The target is a ThuA-like domain-containing protein from Prolixibacteraceae: MVVTGGHDFDRQAFAGLFDSLEQIVWEELVQPKANQLMLETGFEQYDVLAFYDMFQEISNDEQAAFLKLLEQGKPMLFLHHALVSYQEWDEFQNIVGGRYYDQERYKNTPENGFSTYLHDTNIPVRLLAPEHPVTSGLKDFTLFDEVYGNTWVSPDVTPLLGTNHRESSPIIGWEHTYGASKVIYLQPGHGKSSYENPNYRRLLQNALLYLSK

The starting antibody Fv, numbered sequentially along each chain, is: VH: DVQLQESGPSLVKPSQTLSLTCSVTGDKISRNAWSWIRKFPGNRLEYMGYVGFLDETDYNPSLKSRISITRDTSKNQYYLDLNSVTTEDTATYYCANSDLEYWGQGTLVTVSA VL: DIVLTQSPATLSVTPGNSVSLSCRASQSVSKWLHWYQQKSHESPRLLIKAATERMSGIPSRFSGSGSGTDFTLSINSVETEDFGMYFCQQSFSLPKTFGGGTKLEIK

In silico complex, binder last:
Amino acid sequence: MVVTGGHDFDRQAFAGLFDSLEQIVWEELVQPKANQLMLETGFEQYDVLAFYDMFQEISNDEQAAFLKLLEQGKPMLFLHHALVSYQEWDEFQNIVGGRYYDQERYKNTPENGFSTYLHDTNIPVRLLAPEHPVTSGLKDFTLFDEVYGNTWVSPDVTPLLGTNHRESSPIIGWEHTYGASKVIYLQPGHGKSSYENPNYRRLLQNALLYLSK
Amino acid sequence: DVQLQESGPSLVKPSQTLSLTCSVTGDKISRNAWSWIRKFPGNRLEYMGYVGFLDETDYNPSLKSRISITRDTSKNQYYLDLNSVTTEDTATYYCANSDLEYWGQGTLVTVSA
Amino acid sequence: DIVLTQSPATLSVTPGNSVSLSCRASQSVSKWLHWYQQKSHESPRLLIKAATERMSGIPSRFSGSGSGTDFTLSINSVETEDFGMYFCQQSFSLPKTFGGGTKLEIK
């Protein structure tokens, strides 16, 4: 299940990305319906929930339902701007293992300042865990994408991807466990240049297969 | 309820910049992405582009060298600037949200010498 | 750019009869095809989202069907308030594009 909403994107190129993934069948669910359905179902027919939504609001009941999925072990993948979601939900940073602090929406002043972004830049992606299944068959590569700077990353995550881009936080992909669930975040995936990149496609396929096991 | 209202000049001379304002009420513009659309004489609609949550922009390639869409969250407004206009830019201009569900009433802009 | 071709350009109908409006895409747009109504001196009004999803407040006589390249807007028992322009619009591939429109008029 791929959850979208809150941001416009090239659906044709996005479908091309997911259709290229071996052993993966996917379908899209647009917010706010995904959060509403969490109140009614555990998404048992889906092996992985992949989030590509942005800025969603979430009620107290929907928060409880989201947490129940994680306690039951539903694997989750958060892509790119999904890090920016639920700015008013403090537990979300512990779910994802990271936080983007939006200047307009984050309710507090973060200790080290608000997060930043830079569109349309070449990102040197470094494999921080070359023996990990998620990075299997990959070498360091470059993407034309968007970076986030001054994000928070939990010290408890296993770093998977990094960058020396001067406008980026140094860790741009990781995994950790929340409740009974494996959780992965991948910062890349802003647009068509990533959706069509063979290295990004391999990375995403590896992550989904890893989470589905 | 979300309401959008276009404002700006109704007449612009060729080679000048067409500048329009969209005022939004009933929601904060920082919480959505916002678009400009125009309708030419003869009922042809053209999607012009949008400005998103993090000031990202995406413009119709036919306009990319001439168009700028910006926003001011403190005024709850977003703007269209179209440079170097010709008579072929005569149209009714609409602001709308990114999903094109909520539209302004439209403003006719005539480009004439 | 994805070209949306609407047919017929003009459709004359007697109130009470049913009509179908066609929209054909130059390549597949999956389900991401939307229908709008625009009456004289009004802004476009979204009727049908994602090929088949009728918007809140839209009368049940409006329905949408199709996927891929061929889409239909159906109006069962046309009423006098239904006369005006109808546009299809795709959001599958960037840039978003509109069809040329169908004028629905009284016979």

Every structure and binding verdict here comes from computational prediction, and none has been measured.

## Variant 1: heavy-chain 30 and 55, light-chain 32

The binder bearing heavy-chain S30->Q and D55->N with light-chain W32->E is predicted to engage the target far less tightly than the starting design does.

Originally, S30 in CDR-H1 hydrogen-bonds to the target's E104 and R105, while D55 in CDR-H2 only grazes target Y117 and H119. W32 in CDR-L1 rests against target R11, E28 and V30. Replacing that broad ring with a negative charge near E28 is a plausible liability, but the variant has no reliable pose, and no single substitution can be blamed. The starting design is kept.

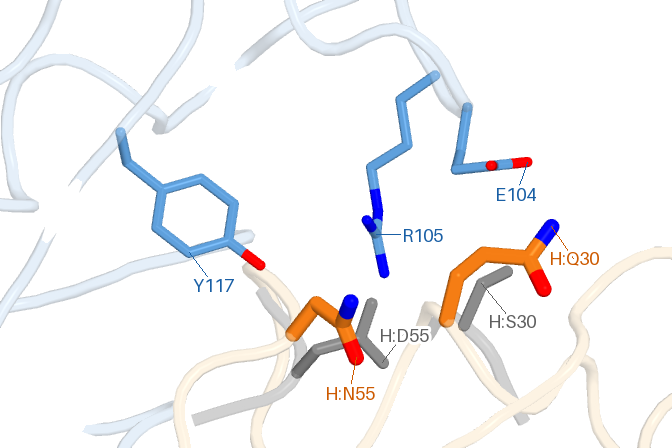
Heavy-chain S30->Q and D55->N near target E104, R105 and Y117, with old side chains in gray, new ones in orange and target residues in blue. Only one of the repeated predictions is pictured each time, with dashes for its possible hydrogen bonds; the text follows the consensus of the predictions, so the two can differ.

## Variant 2: heavy-chain 30, 53 and 56

The affinity of the heavy-chain S30->T, F53->P and E56->D variant is estimated to be higher than that of the starting design.

T30 loses the hydrogen bond to target E104 but still lies against it and keeps the backbone bond to R105. In CDR-H2, P53 retains contact with target M54 and F55 while trading G6 for H7. The shorter D56 preserves a hydrogen bond to target H7 and leans on H190 instead of H119. Proline may also steady the loop, although the credit cannot be divided. All three substitutions carry forward.

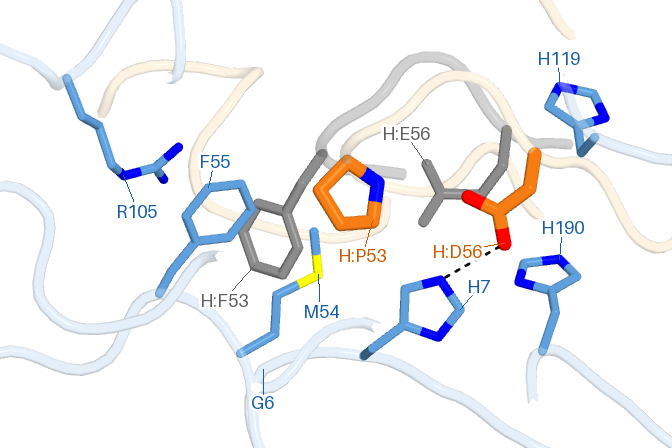
Heavy-chain F53->P and E56->D among target G6, H7, M54, F55, H119 and H190.

## Variant 3: heavy-chain 56

With heavy-chain D56->L in place, the binder is predicted to fall far short of the best design so far.

Aspartate here hydrogen-bonds to target H7 and touches H190. Leucine's side chain cannot form hydrogen bonds, and the variant finds no dependable pose. This suggests that the histidines favor a polar partner, so D56 stays.

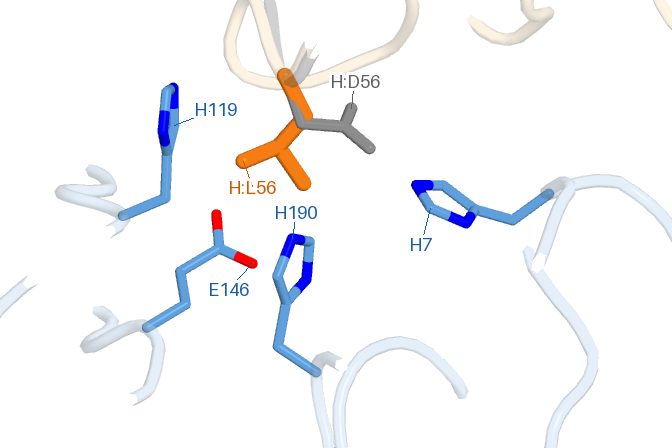
Heavy-chain D56->L, laid onto the earlier design's pose, beside target H7, H119, E146 and H190.

## Variant 4: heavy-chain 30 and 54

For heavy-chain T30->A with L54->F, the computed binding verdict is favorable.

A30 still touches target E104, though the backbone bond to R105 goes. In CDR-H2, L54 reaches only target M54 and Y117, whereas F54 adds V84, Y100 and Y148, plus a backbone hydrogen bond to H119. A phenyl ring plausibly fills this tyrosine-rich pocket better than leucine, but the substitutions are tested only as a pair here. Both join the best design so far.

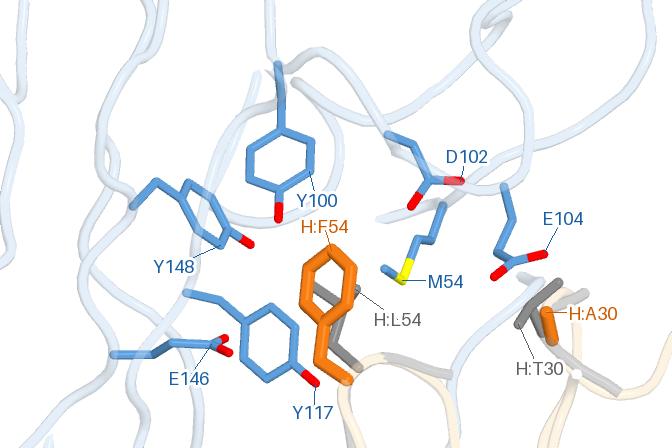
Heavy-chain L54->F and T30->A with target M54, Y100, D102, E104, Y117, E146 and Y148.

## Variant 5: heavy-chain 55

The model suggests that heavy-chain D55->L leaves affinity about where it was.

In the current design, D55 hydrogen-bonds to target Y117; leucine merely brushes Y117 and H119. Meanwhile, heavy-chain R31 gains a backbone bond to target R105. The aspartate's bond may be worth little, or its loss may be offset. D55 is retained.

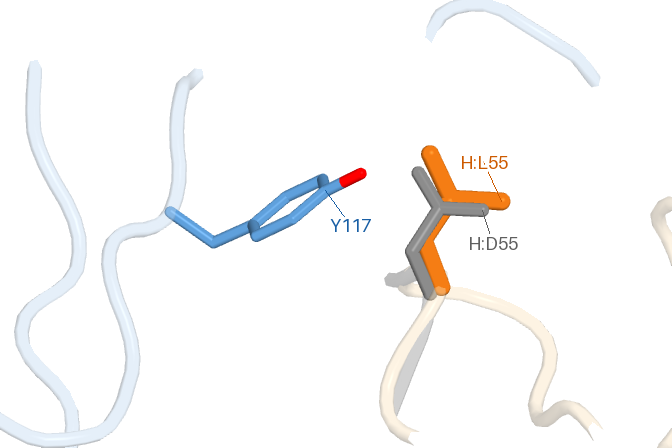
Heavy-chain D55->L next to target Y117.

## Variant 6: heavy-chain 54, light-chain 32 and 94

The binder bearing heavy-chain F54->G with light-chain W32->Y and L94->Q is expected to hold the target far less tightly than the best design so far does.

Glycine empties the pocket that F54 fills, leaving just a backbone bond to target Y117. Y32 keeps target R11 and hydrogen-bonds to E28, but loses V30. In CDR-L3, Q94 keeps target D10, adds a backbone bond to it and reaches F9. Elsewhere, heavy-chain P53 slips off target H7 and light-chain F92 off A15. The new polar contacts apparently cannot repay the lost packing, with the emptied pocket a likely but unisolated cause. Nothing carries forward.

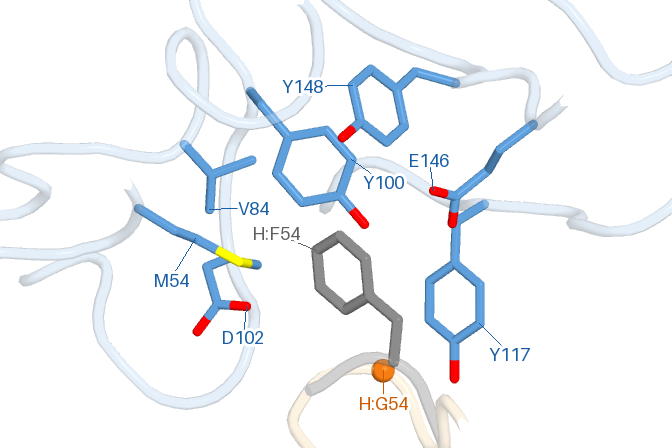
Heavy-chain F54->G amid target M54, V84, Y100, D102, Y117, E146 and Y148.

## Variant 7: heavy-chain 33

The heavy-chain A33->G variant's affinity is estimated to exceed that of the best design so far.

A33 in CDR-H1 only skims target D8, and glycine makes no lasting contact. Heavy-chain F54 also loses its backbone bond to target H119. The contacts do not explain the gain, though removing a methyl group might let the loop settle more comfortably. G33 is adopted.

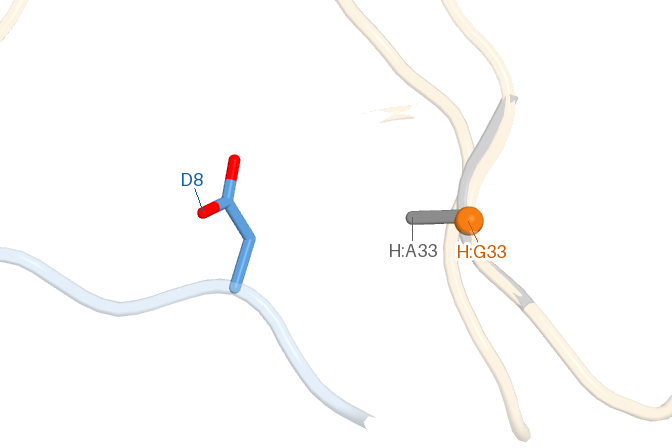
Heavy-chain A33->G near target D8.

## Variant 8: heavy-chain 30

With heavy-chain A30->T in place, the modelled binder appears to roughly match the best design so far.

Both residues rest against target E104. Backbone bonds appear from heavy-chain R31 to target R105 and from heavy-chain F54 to target H119, without a clear benefit. Since either small side chain serves, L54->F probably drove the gain in variant 4. A30 stays.

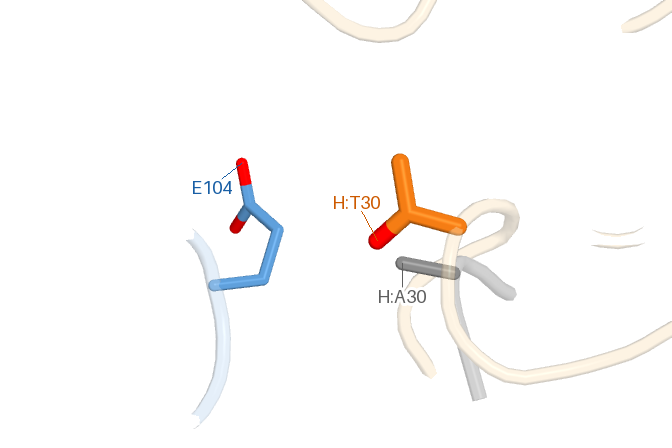
Heavy-chain A30->T beside target E104.

## Variant 9: heavy-chain 31, 53 and 54

For heavy-chain R31->D, P53->Y and F54->Y together, the predicted verdict is strongly unfavorable.

R31 in CDR-H1 forms a salt bridge with target E57 while lying against the like-charged R105; D31 pairs with R105 instead. Y53 keeps target M54 and F55 but loses H7. Y54 hydrogen-bonds to target D102 and, through its backbone, to Y117, yet loses V84 and Y148. Its hydroxyl may draw the ring out of the pocket, though any of these substitutions could contribute. None is kept.

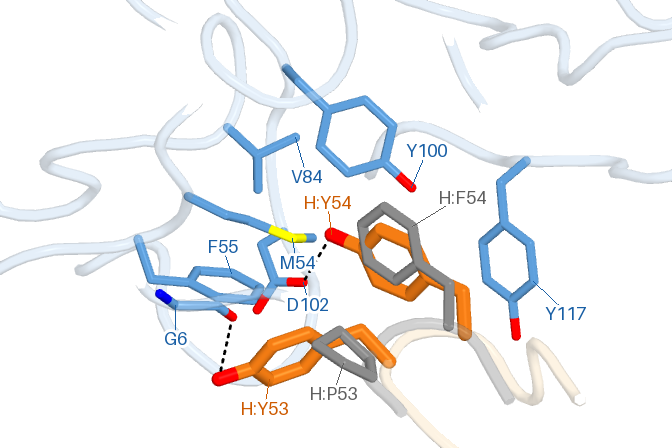
Heavy-chain F54->Y and P53->Y with target G6, M54, F55, V84, Y100, D102 and Y117.

## Variant 10: heavy-chain 31 and 56, light-chain 92

The model suggests that heavy-chain R31->L and D56->N with light-chain F92->M leave affinity lower than before.

L31 still touches target R105 but gives up the E57 salt bridge. D56 by now simply rests on target H7, whereas N56 hydrogen-bonds to H7 and H190. In CDR-L3, M92 keeps the packing and backbone bonds with target R11 and Q12, but misses A15, which phenylalanine reaches. Added hydrogen bonds again fail to secure a gain, and the best design so far is unchanged.

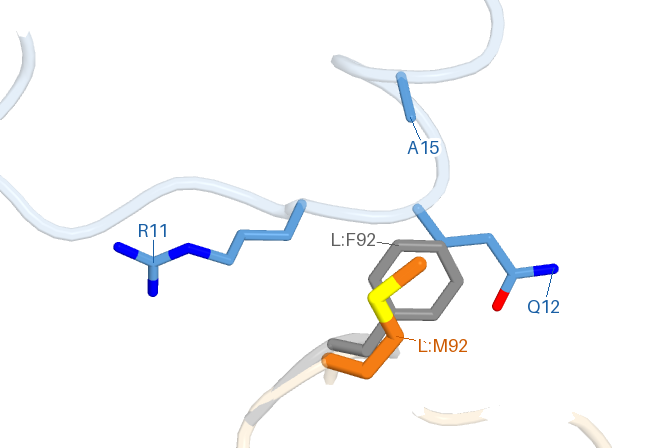
Light-chain F92->M against target R11, Q12 and A15.

## Variant 11: heavy-chain 28, light-chain 92

The binder bearing heavy-chain K28->N and light-chain F92->L is predicted to engage the target much less tightly than the best design so far does.

Position 28 in CDR-H1 hardly meets target E104 with either residue. L92, like methionine, keeps target R11 and Q12 but loses A15. Losing lysine's charge near E104 might also matter, but these modest contact changes do not account for so large a drop. Both substitutions are set aside.

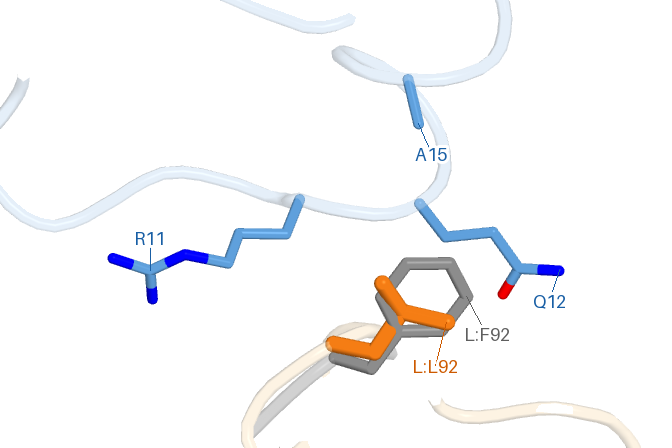
Light-chain F92->L beside target R11, Q12 and A15.

## Variant 12: heavy-chain 31

The heavy-chain R31->H variant's affinity is estimated to be close to that of the best design so far.

Histidine lies against target R105 and bonds to it through the backbone. The salt bridge to target E57 disappears, but so does arginine's like-charge encounter with R105, and these effects may cancel. R31 remains.

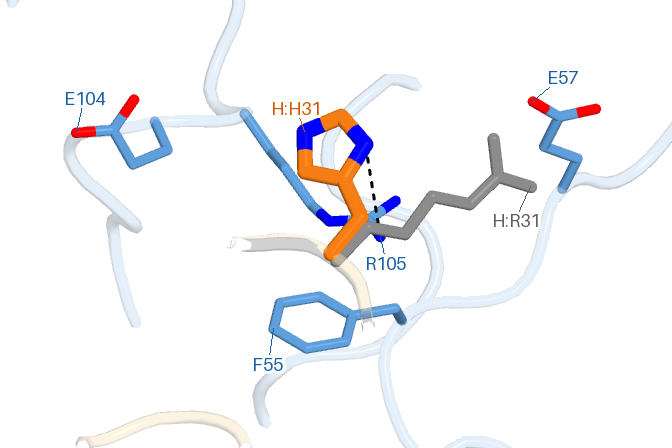
Heavy-chain R31->H among target F55, E57, E104 and R105.

## Variant 13: light-chain 92

With light-chain F92->N in place, the binder is predicted to underperform the best design so far.

The backbone bonds to target R11 and Q12 survive, but packing against R11, Q12 and A15 vanishes. This lone substitution suggests that the ring contributes something the backbone cannot, consistent with the methionine and leucine variants. F92 is kept.

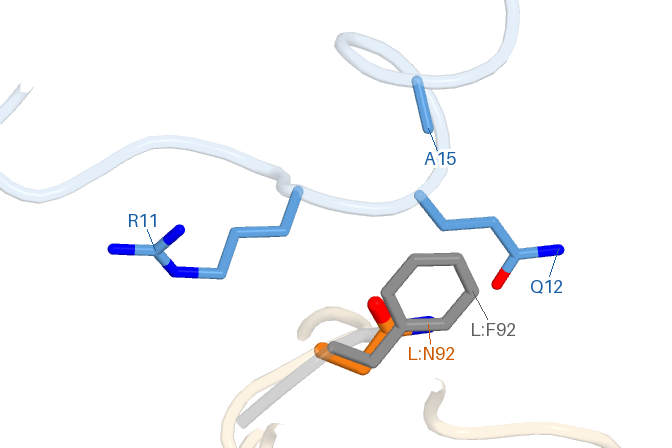
Light-chain F92->N near target R11, Q12 and A15.

## Variant 14: heavy-chain 29 and 55

For heavy-chain I29->V with D55->L, the computed verdict is neutral.

Neither residue at position 29 in CDR-H1 makes sustained target contact. L55 again trades the hydrogen bond to target Y117 for a light touch on Y117 and H119, while heavy-chain R31 gains a backbone bond to target R105. Both positions seem to tolerate these substitutions, but neither is adopted.

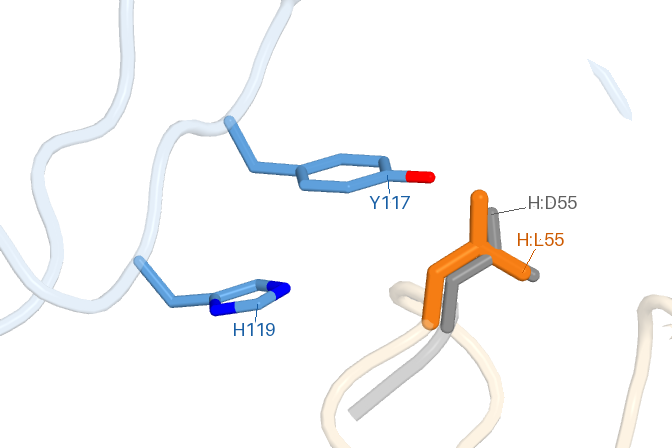
Heavy-chain D55->L alongside target Y117 and H119.

## What the predictions favor

The best design overall is variant 7, with heavy-chain S30->A, A33->G, F53->P, L54->F and E56->D and an unchanged light chain. It has a confidently modelled interface and is predicted to bind far better than the start.

Its sequence is: VH: DVQLQESGPSLVKPSQTLSLTCSVTGDKIARNGWSWIRKFPGNRLEYMGYVGPFDDTDYNPSLKSRISITRDTSKNQYYLDLNSVTTEDTATYYCANSDLEYWGQGTLVTVSA VL: DIVLTQSPATLSVTPGNSVSLSCRASQSVSKWLHWYQQKSHESPRLLIKAATERMSGIPSRFSGSGSGTDFTLSINSVETEDFGMYFCQQSFSLPKTFGGGTKLEIK

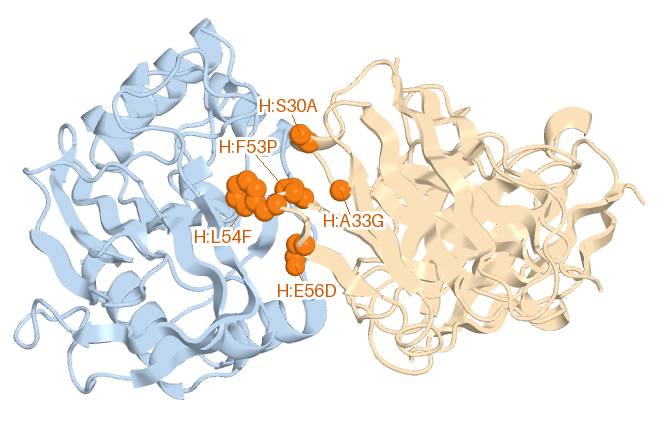
The whole final complex, with the target in pale blue, the binder in pale orange and side chains that differ from the start as orange spheres.

The predictions favor two aromatic anchors: heavy-chain F54 in the pocket of target M54, V84, Y100, Y117 and Y148, and light-chain F92 across target R11, Q12 and A15. In the heavy chain, they also favor proline at 53 against target H7, M54 and F55, a short polar residue such as aspartate at 56 beside H7, glycine at 33 and a small side chain at 30. Heavy-chain 31 tolerates histidine, and 55 tolerates leucine.

Light-chain W32 supplies further packing, and both variants replacing it fare poorly, though always alongside other substitutions. Heavy-chain Y50 and light-chain K96 meet target D8, while light-chain E53, S93 and L94 meet target K33, Q12 and D10 respectively; none is varied on its own.

The predictions argue against leucine at heavy-chain 56, shrinking either aromatic anchor, and giving up close packing for extra hydrogen bonds.